# A minibinder against the restriction enzyme subunit McrC

The target was the 5-methylcytosine-specific restriction enzyme subunit McrC from Coriobacteriaceae, possibly a single domain of it.

Target sequence: MTSFLNEGARKTIISFHADKSELHRLYEKFILEYYRKHWSWLHPAAREIDRGTGDSAPDFLPRMLTDVTLTNGSKCLIIDAKCYGTILGTHYDKEILSPANLNQIFSYVMHAANAFDGEVSGMLLYAKVEDAELESESWLELGHTYHVRTLDLNQDFAGIAAQLDAIAGLVG

Starting binder, the first reference: MEEDEYSFEIEIDADEFVRETGNREIIRQKKRKVVKVGPNFVIVVENTGDKVRIVFYFPDSRRR

Predicted structure:
């Protein structure tokens, strides 16, 4: 990894280092802000899901916050953006489909369904920078559609945007 | 927020950036950070004062 100093009026140290947590957050931010700019009528937001406990919730219950929620008022898609080791140029597809990730999106969809009078769907959206063995899948579980997809980042912006637009098209 | 064929750019409050990413280092150091995601996706994060500028570059788009 190399660093380059920027021009003489600004002495900036450029670093290619990021920990996995920071990279994950930046990937989430890209997706959210893309939708905010290009699909604003789907009300893109990181939204808190009501656990359905009302005033009875003890303080130790964690808040449920989505990465990206898209809705047109009758359909709602919850996107959980994942960028584990594969985004750093590895082919470790086994981590993509962990039970924890599948249980998390299931929990988010089922809780959101209690507060939304329309169709709720969930998606695990994995960043892909090299060839991966993960194929797109969808299934129905307890009345809700779930998706596993990759966002192929090894292409130009138009291609990345087309993938994101196809996902938004599931909602509206 | 700005966009062309090779980049997509946003600017957010520094407090919002810290809240959303947990990254306090960019605020304290007032530095520019480059994160290479893959061969043609690069993220540049820059503290510009009370704002943080985030640029998503797609350098290989010029060859397409």
């Amino acid at each position: 990894m190399t660093s380059f100093l920027n021009e003489g009026a600004r002495k900036t140290i450029i670093s290619f280092h990021a920990d996995k947590s920071e990279l994950h957050r930046l990937y989430e931010k890209f997706i959210l802000e893309y939708y905010r700019k290009h699909w604003s009528w789907l009300h893109p937001a990181a939204r808190e899901i009501d656990r359905g406990t009302g005033d009875s919730a003890p303080d130790f219950l964690p808040r449920m916050l989505t990465d990206v929620t898209l809705t047109n008022g009758s359909k709602c898609l919850i996107i959980d953006a994942k960028c584990y080791g594969t985004i750093l140029g590895t082919h470790y597809d086994k981590e993509i489909l962990s039970p924890a990730n599948l249980n998390q999106i299931f929990s988010y969809v089922m809780h959101a369904a209690n507060a939304f009078d329309g169709e709720v769907s969930g998606m695990l959206l994995y960043a892909k920078v090299e060839d991966a063995e993960l194929e797109s899948e969808s299934w129905l579980e307890l009345g809700h559609t779930y998706h596993v997809r990759t966002l192929d980042l090894n292409q130009d912006f138009a291609g990345i945007a087309a993938q994101l637009d196809a996902i938004a098209g599931l909602v509206g | 927020m700005e966009e062309d064929e090779y980049s997509f750019e946003i600017e957010i409050d520094a407090d919002e950036f810290v809240r959303e990413t947990g990254n306090r280092e960019i605020i304290r150091q007032k530095k520019r950070k480059v994160v290479k995601v893959g061969p043609n996706f690069v993220i540049v994060v820059e503290n510009t004062g009370d704002k943080v500028r985030i640029v998503f570059y797609f350098p290989d788009s010029r060859r397409r």

All structures and binding effects here are model predictions, and none should be taken as an experimental finding.

## The binder's middle strands and the loop after helix 1

The first step was Arg32Asp, in binder strand 2, where arginine had rested against target Thr12. Once this edit was introduced, the predicted interaction persisted essentially unaltered, and the reference was kept. Asp32 formed main-chain hydrogen bonds with target Thr12 and Ile14, while binder Val34 lost its own to target Ser15. Such bonds need no particular side chain, which may explain why reversing the charge mattered so little.

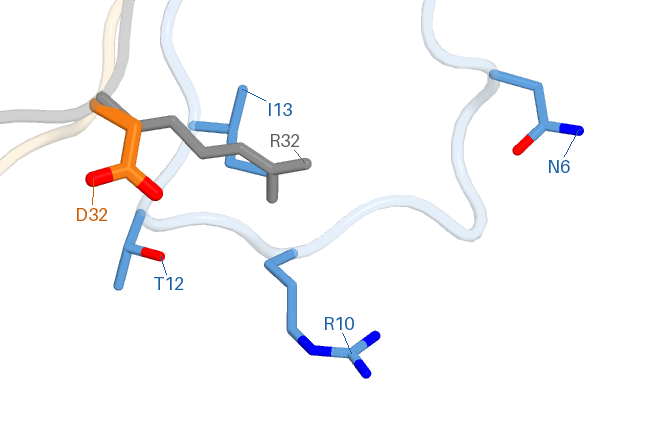
Arg32Asp near target Asn6, Arg10, Thr12 and Ile13, with the old side chain gray, the new one orange and the target's residues blue. Here and below, any dashes link polar atoms that lie close in one sampled model; only those that persist from model to model count as bonds in the text.

The next step combined Asn23His + Val45Asp. Asn23, in a binder loop, had hydrogen-bonded to target Glu22, and Val45, in strand 3, had lain against target Leu26. Were the pair adopted, the model indicated, the target would be held far more weakly, so both edits were dropped. No reliable bound arrangement emerged. A carboxylate pressed against leucine was a plausible cause, since burying a charge is costly, but neither edit was tested alone.

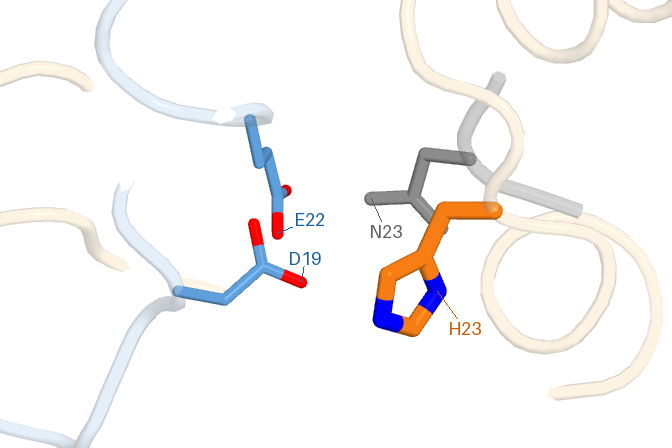
Asn23His, with target Asp19 and Glu22.

Glu46Gln removed a charge from a strand 3 residue that had no consistent contact with the target. The predicted affinity it conferred roughly equalled that of the reference, which stayed in place. Gln46 only grazed target Phe4, so the position probably lay too far out for its charge to count.

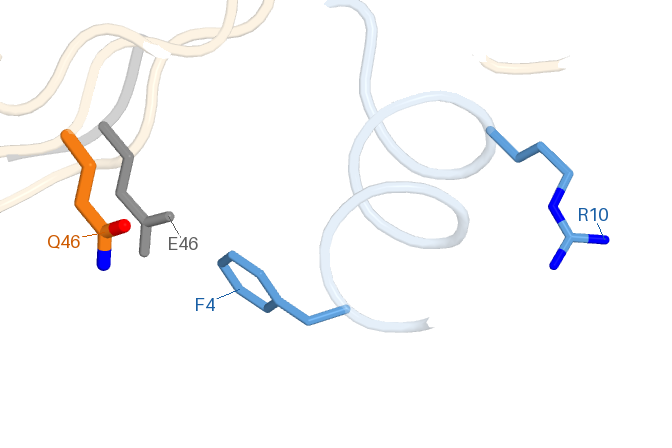
Glu46Gln, with target Phe4 and Arg10.

Val37Ile enlarged a strand 2 side chain that had brushed target Leu23, Ile87, Val129 and Leu153. Computed affinity after the edit stood about level with that of the reference, and valine was retained. Ile37 settled against target Leu23, but the main-chain bond from binder Val34 to target Ser15 disappeared. The nonpolar patch seemed to accept the extra carbon without rewarding it.

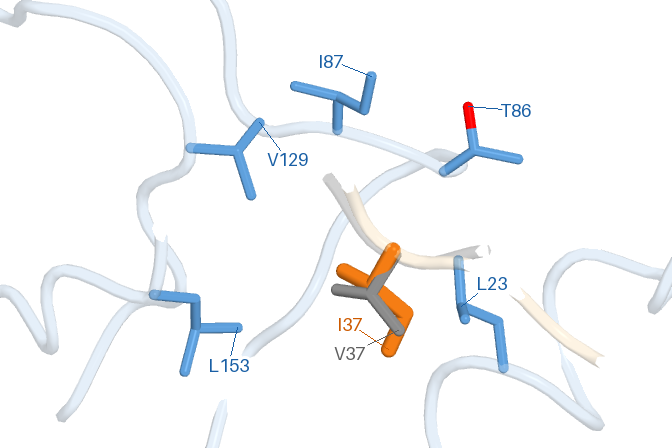
Val37Ile among target Leu23, Thr86, Ile87, Val129 and Leu153.

## The outer strands and flanking loops

Glu5Val + Pro59Arg altered binder strands 1 and 4. Glu5 had made only glancing contact with target Phe157, and Pro59 had no persistent partner. Once both edits were introduced, the predicted interaction strengthened, and this design became the reference.

The binder shifted on the target. Val5 made no lasting contact, whereas Arg59 formed a main-chain hydrogen bond with target Phe157. New hydrogen bonds also linked binder Tyr6 to target His38 and binder Ser61 to target Asp156. Proline lacks an amide hydrogen and restricts the backbone, so replacing it may have allowed the pairing with Phe157, although the credit could not be divided between the edits.

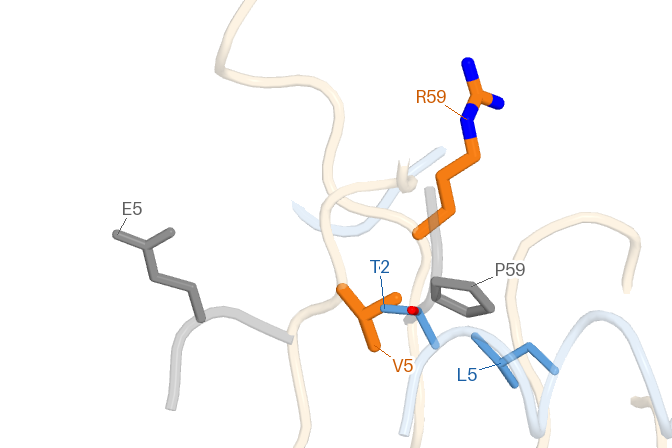
Pro59Arg and Glu5Val, with target Thr2 and Leu5 and the old binder laid onto the new pose.

Asn23Ser shortened the loop residue that had touched and hydrogen-bonded to target Glu22. With it adopted, the target was expected to be held more tightly, and the edit was carried forward. Ser23 lay against target Arg25, binder Thr21 gained a backbone hydrogen bond to that arginine, and binder Phe17 reached target Leu26. The smaller residue may have let helix 1 settle differently, outweighing a few contacts lost elsewhere.

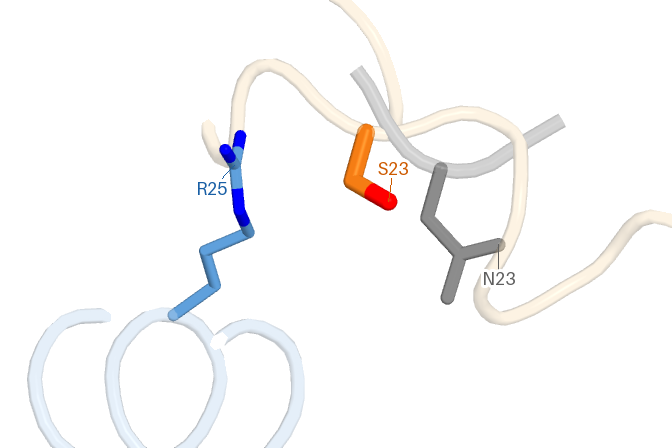
Asn23Ser beside target Arg25, with the old binder laid onto the new pose.

Glu3Phe + Asp60Trp placed aromatic rings in the loops near both ends of the binder. Glu3 had leaned on target Ser3 and Phe4, and Asp60 had sat near the like charge of target Asp156. The predicted affinity conferred by the pair trailed that of the reference by a wide margin, and neither edit was kept. The model found no dependable placement for the binder. Any relief of charge repulsion may have been overwhelmed by bulk or lost polarity, but the responsible edit could not be identified.

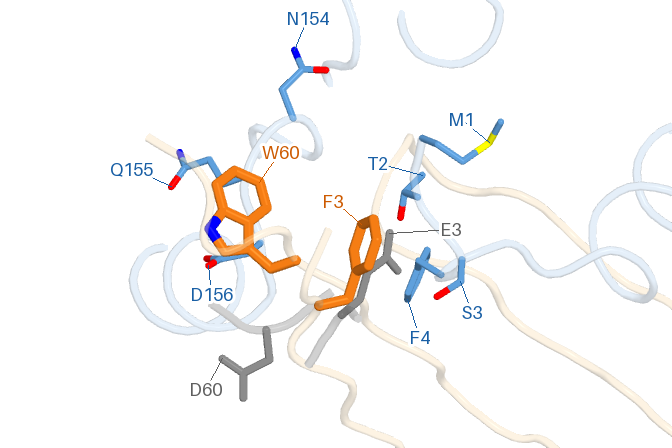
Asp60Trp and Glu3Phe near target Ser3, Phe4, Asn154, Gln155 and Asp156, with the variant laid onto the earlier design's pose.

## Side chains along the binder's sheet

Val35Ile lengthened a strand 2 residue that had contacted target Phe16 and Leu26. Modelled affinity afterwards stood level with that of the reference, which was unchanged. Ile35 met target Ala18 instead, apparently trading one nonpolar contact for another.

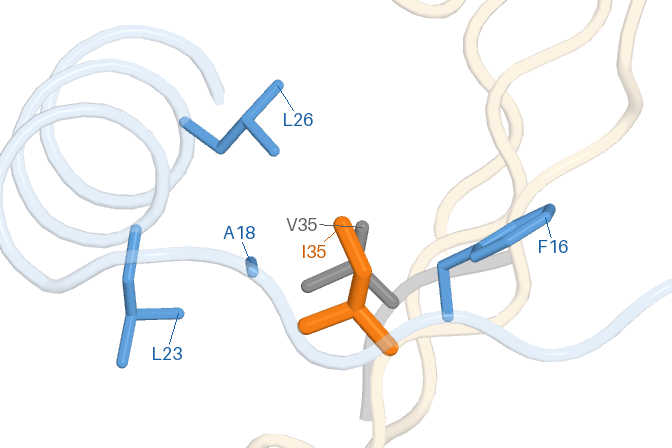
Val35Ile, with target Phe16, Ala18, Leu23 and Leu26.

Phe8Met replaced a strand 1 ring that had lain across Phe30, Glu33 and Lys37 of a target helix. Once methionine was introduced, the computed interaction strengthened, giving a new reference. Met8 kept all three partners and added target Tyr34. Nearby, binder Tyr6 closed against target His38 and binder Ile10 against target Lys29, while binder Glu20 no longer lay near the like charge of target Glu33. A flexible nonpolar chain probably followed the helix surface better than a rigid ring.

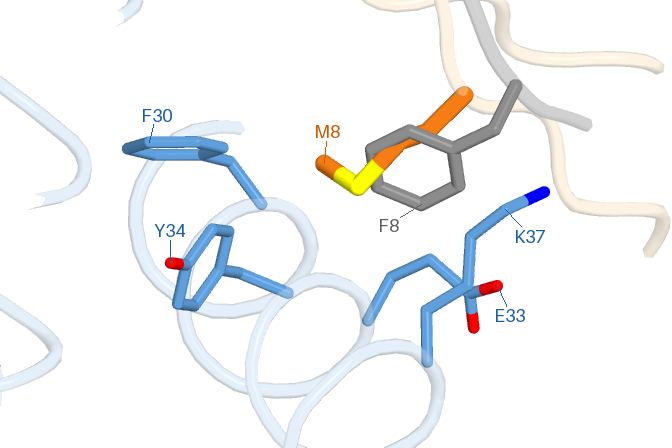
Phe8Met against target Phe30, Glu33, Tyr34 and Lys37.

Lys36Gln neutralized a strand 2 residue that had rested on target Phe16. Were it adopted, the target would be held about equally tightly according to the model, so lysine stayed. Gln36 hydrogen-bonded to the backbone of target Met1 and Thr2. These bonds at the chain terminus may merely have replaced the contact with Phe16.

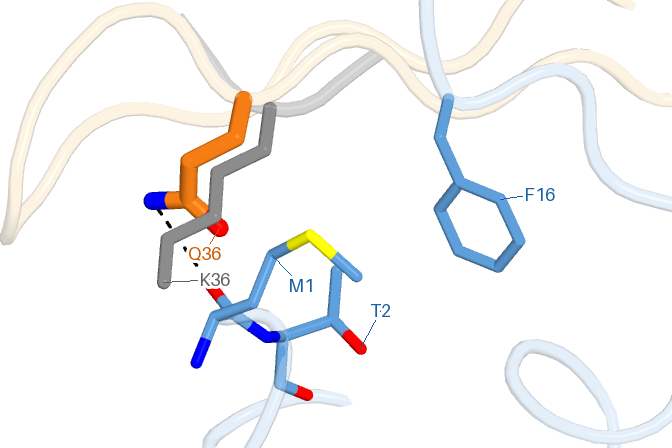
Lys36Gln, with target Met1, Thr2 and Phe16.

Tyr6Lys + Tyr57Arg exchanged two binder aromatics for positive charges. Tyr6, in strand 1, had hydrogen-bonded to target His38 and nestled against both it and Phe157. Tyr57, in strand 4, had contacted target Phe4. The predicted affinity conferred by these edits fell far short of that of the reference, and both were discarded.

Neither new side chain found a stable partner. The binder moved, losing the bonds from its Arg59 to target Phe157 and from its Asn40 to target Asn154. Flexible charged chains were probably poor substitutes for rings on these aromatic surfaces, though this step could not separate the two edits.

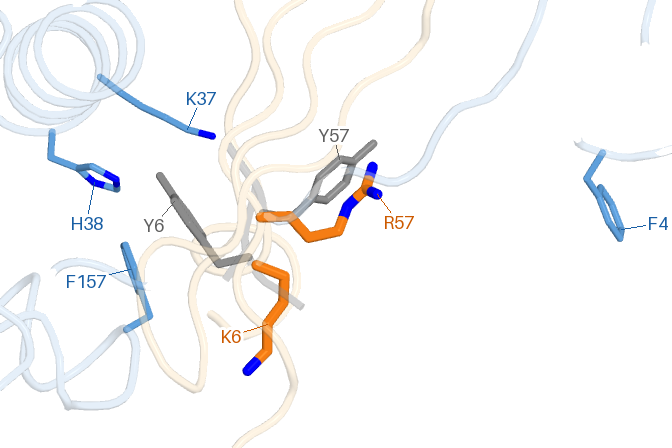
Tyr6Lys and Tyr57Arg, with target Phe4, Lys37, His38 and Phe157.

Val35Ile was then tried on the reference containing Met8, in which Val35 touched target Ala18. Predicted affinity after the edit again stood level with that of the reference, and valine remained. Ile35 merely skimmed target Ile14, Leu23 and Leu26. Both tests suggested that either branched side chain served here.

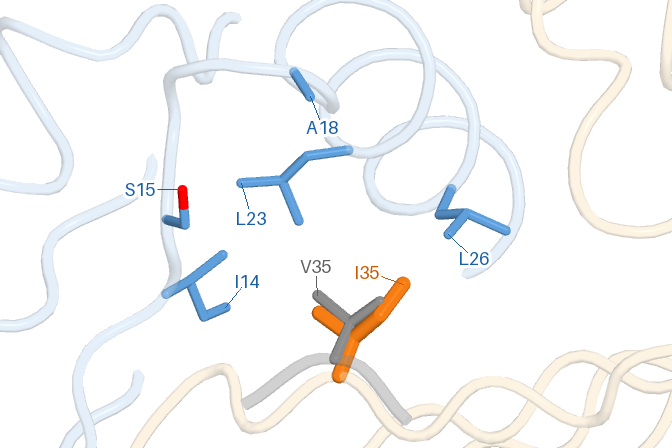
Val35Ile, with target Ile14, Ser15, Ala18, Leu23 and Leu26.

Tyr6Lys + Lys36Gln revisited the binder tyrosine that engaged target His38 and Phe157 and the lysine that lay on target Phe16. Once the pair was introduced, the modelled interaction weakened sharply, and the reference was kept. Lys6 scarcely reached Phe157 and lost His38, while Gln36 bonded to the backbone of target Thr2 and touched target Leu88. Because Lys36Gln alone had been neutral on this same reference, the loss of Tyr6 was the likely cause. Tyrosine offered both a flat ring and a hydrogen-bonding hydroxyl, a combination lysine could not supply.

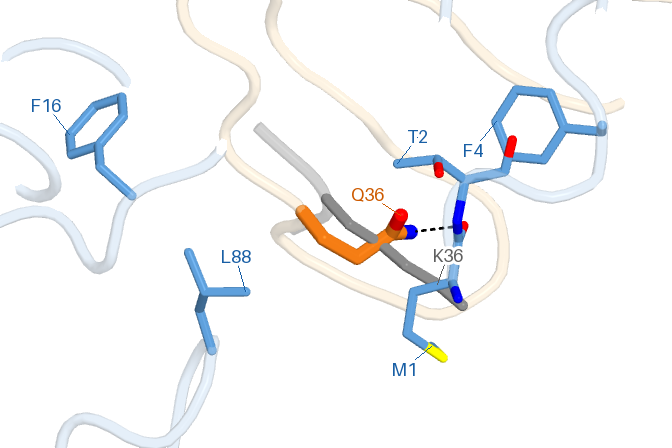
Lys36Gln, with target Met1, Thr2, Phe4, Phe16 and Leu88.

## Around target Ile13 and Leu153

Lys30Gln changed a binder loop residue that had leaned against target Ile13. With it adopted, the target was expected to be held about as tightly as before, and the edit was not carried forward. Gln30 kept no regular contact, while binder Phe17 and Thr21 gained contacts with target Glu22 and Ser21, respectively. The contact with Ile13 therefore seemed dispensable or easily offset.

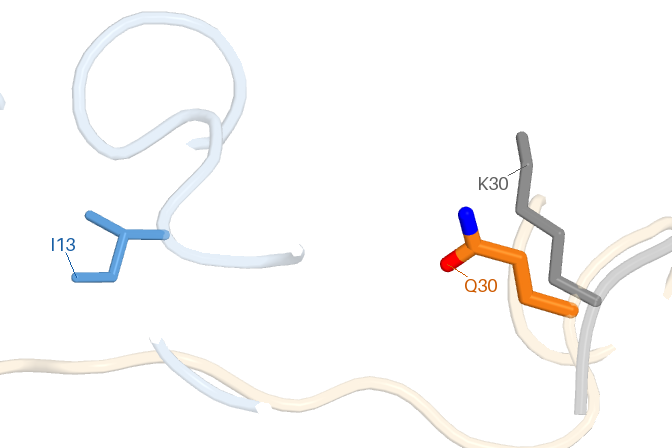
Lys30Gln beside target Ile13.

Phe41Leu shrank a strand 3 side chain that had spanned target Phe30 and Leu153. The computed affinity it conferred trailed that of the reference, so phenylalanine was retained. Leu41 held neither partner, and binder Lys36 lost target Phe16. Although equally nonpolar in character, leucine was probably too short to fill the space.

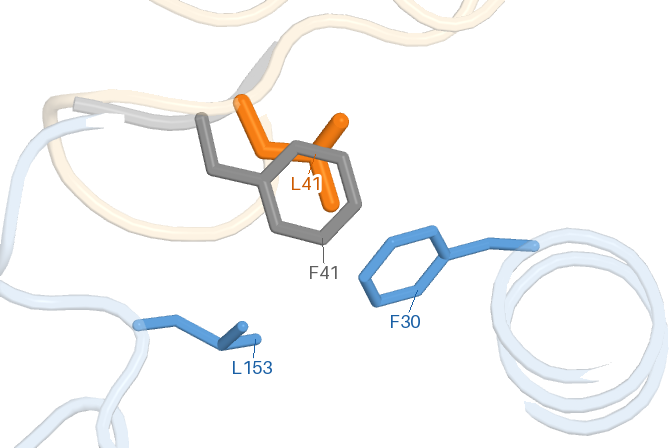
Phe41Leu, with target Phe30 and Leu153.

Gly38Thr added a side chain in strand 2, where glycine had only just reached target Val129. Predicted affinity after the edit stood level with that of the reference, and glycine stayed. Thr38 contacted target Val129, Leu153 and Asn154 and hydrogen-bonded to the Leu153 backbone. However, binder Pro39 lost its contact with Asn154, and binder Asn40 lost its bonds to the backbone of target Asn154 and Gln155. The gains appeared to be cancelled next door.

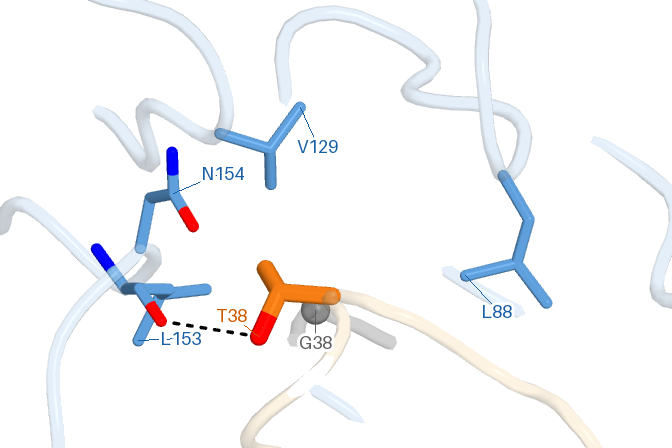
Gly38Thr, with target Leu88, Val129, Leu153 and Asn154.

## The interface as a whole

The best design carried Glu5Val + Phe8Met + Asn23Ser + Pro59Arg. It was predicted to bind far better than the starting binder, with a confidently modelled interface.

Its sequence: MEEDVYSMEIEIDADEFVRETGSREIIRQKKRKVVKVGPNFVIVVENTGDKVRIVFYFRDSRRR

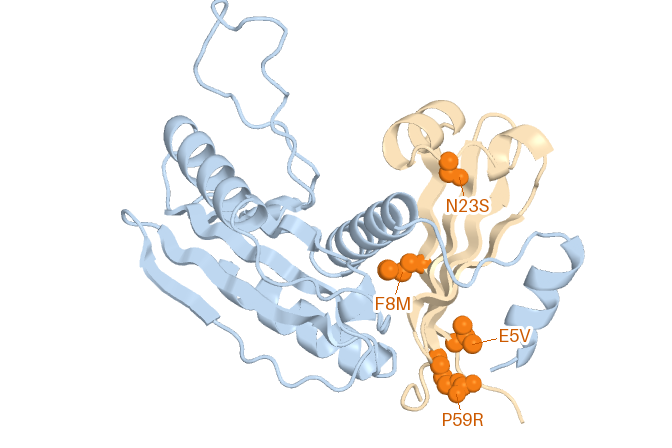
The whole final complex, with the target pale blue, the binder pale orange and the side chains that differ from the start as orange spheres.

The predictions favored a nonpolar sheet face over target Leu26, Phe30 and Phe157, supplied by binder Phe41, Ile43, Val45, Ile54, Phe56 and Phe58. Binder position 41 did better with a ring than with leucine, position 8 with flexible methionine, and position 6 with tyrosine beside target His38. A small serine was preferred at 23, and valine at 5 together with arginine at 59.

Around this core, the model placed backbone hydrogen bonds from binder Val34, Asn40 and Arg59 to target Ser15, Asn154 and Gln155, and Phe157, respectively. Salt bridges joined binder Glu20 to target Lys29 and binder Lys33 to target Glu22. Binder positions 30, 32, 35 to 38 and 46 tolerated the edits tried, without predicted gain.

The predictions argued against lysine at binder position 6 and leucine at 41. They also disfavored histidine at 23 with aspartate at 45, and large aromatics at 3 and 60, though these were tested only as pairs.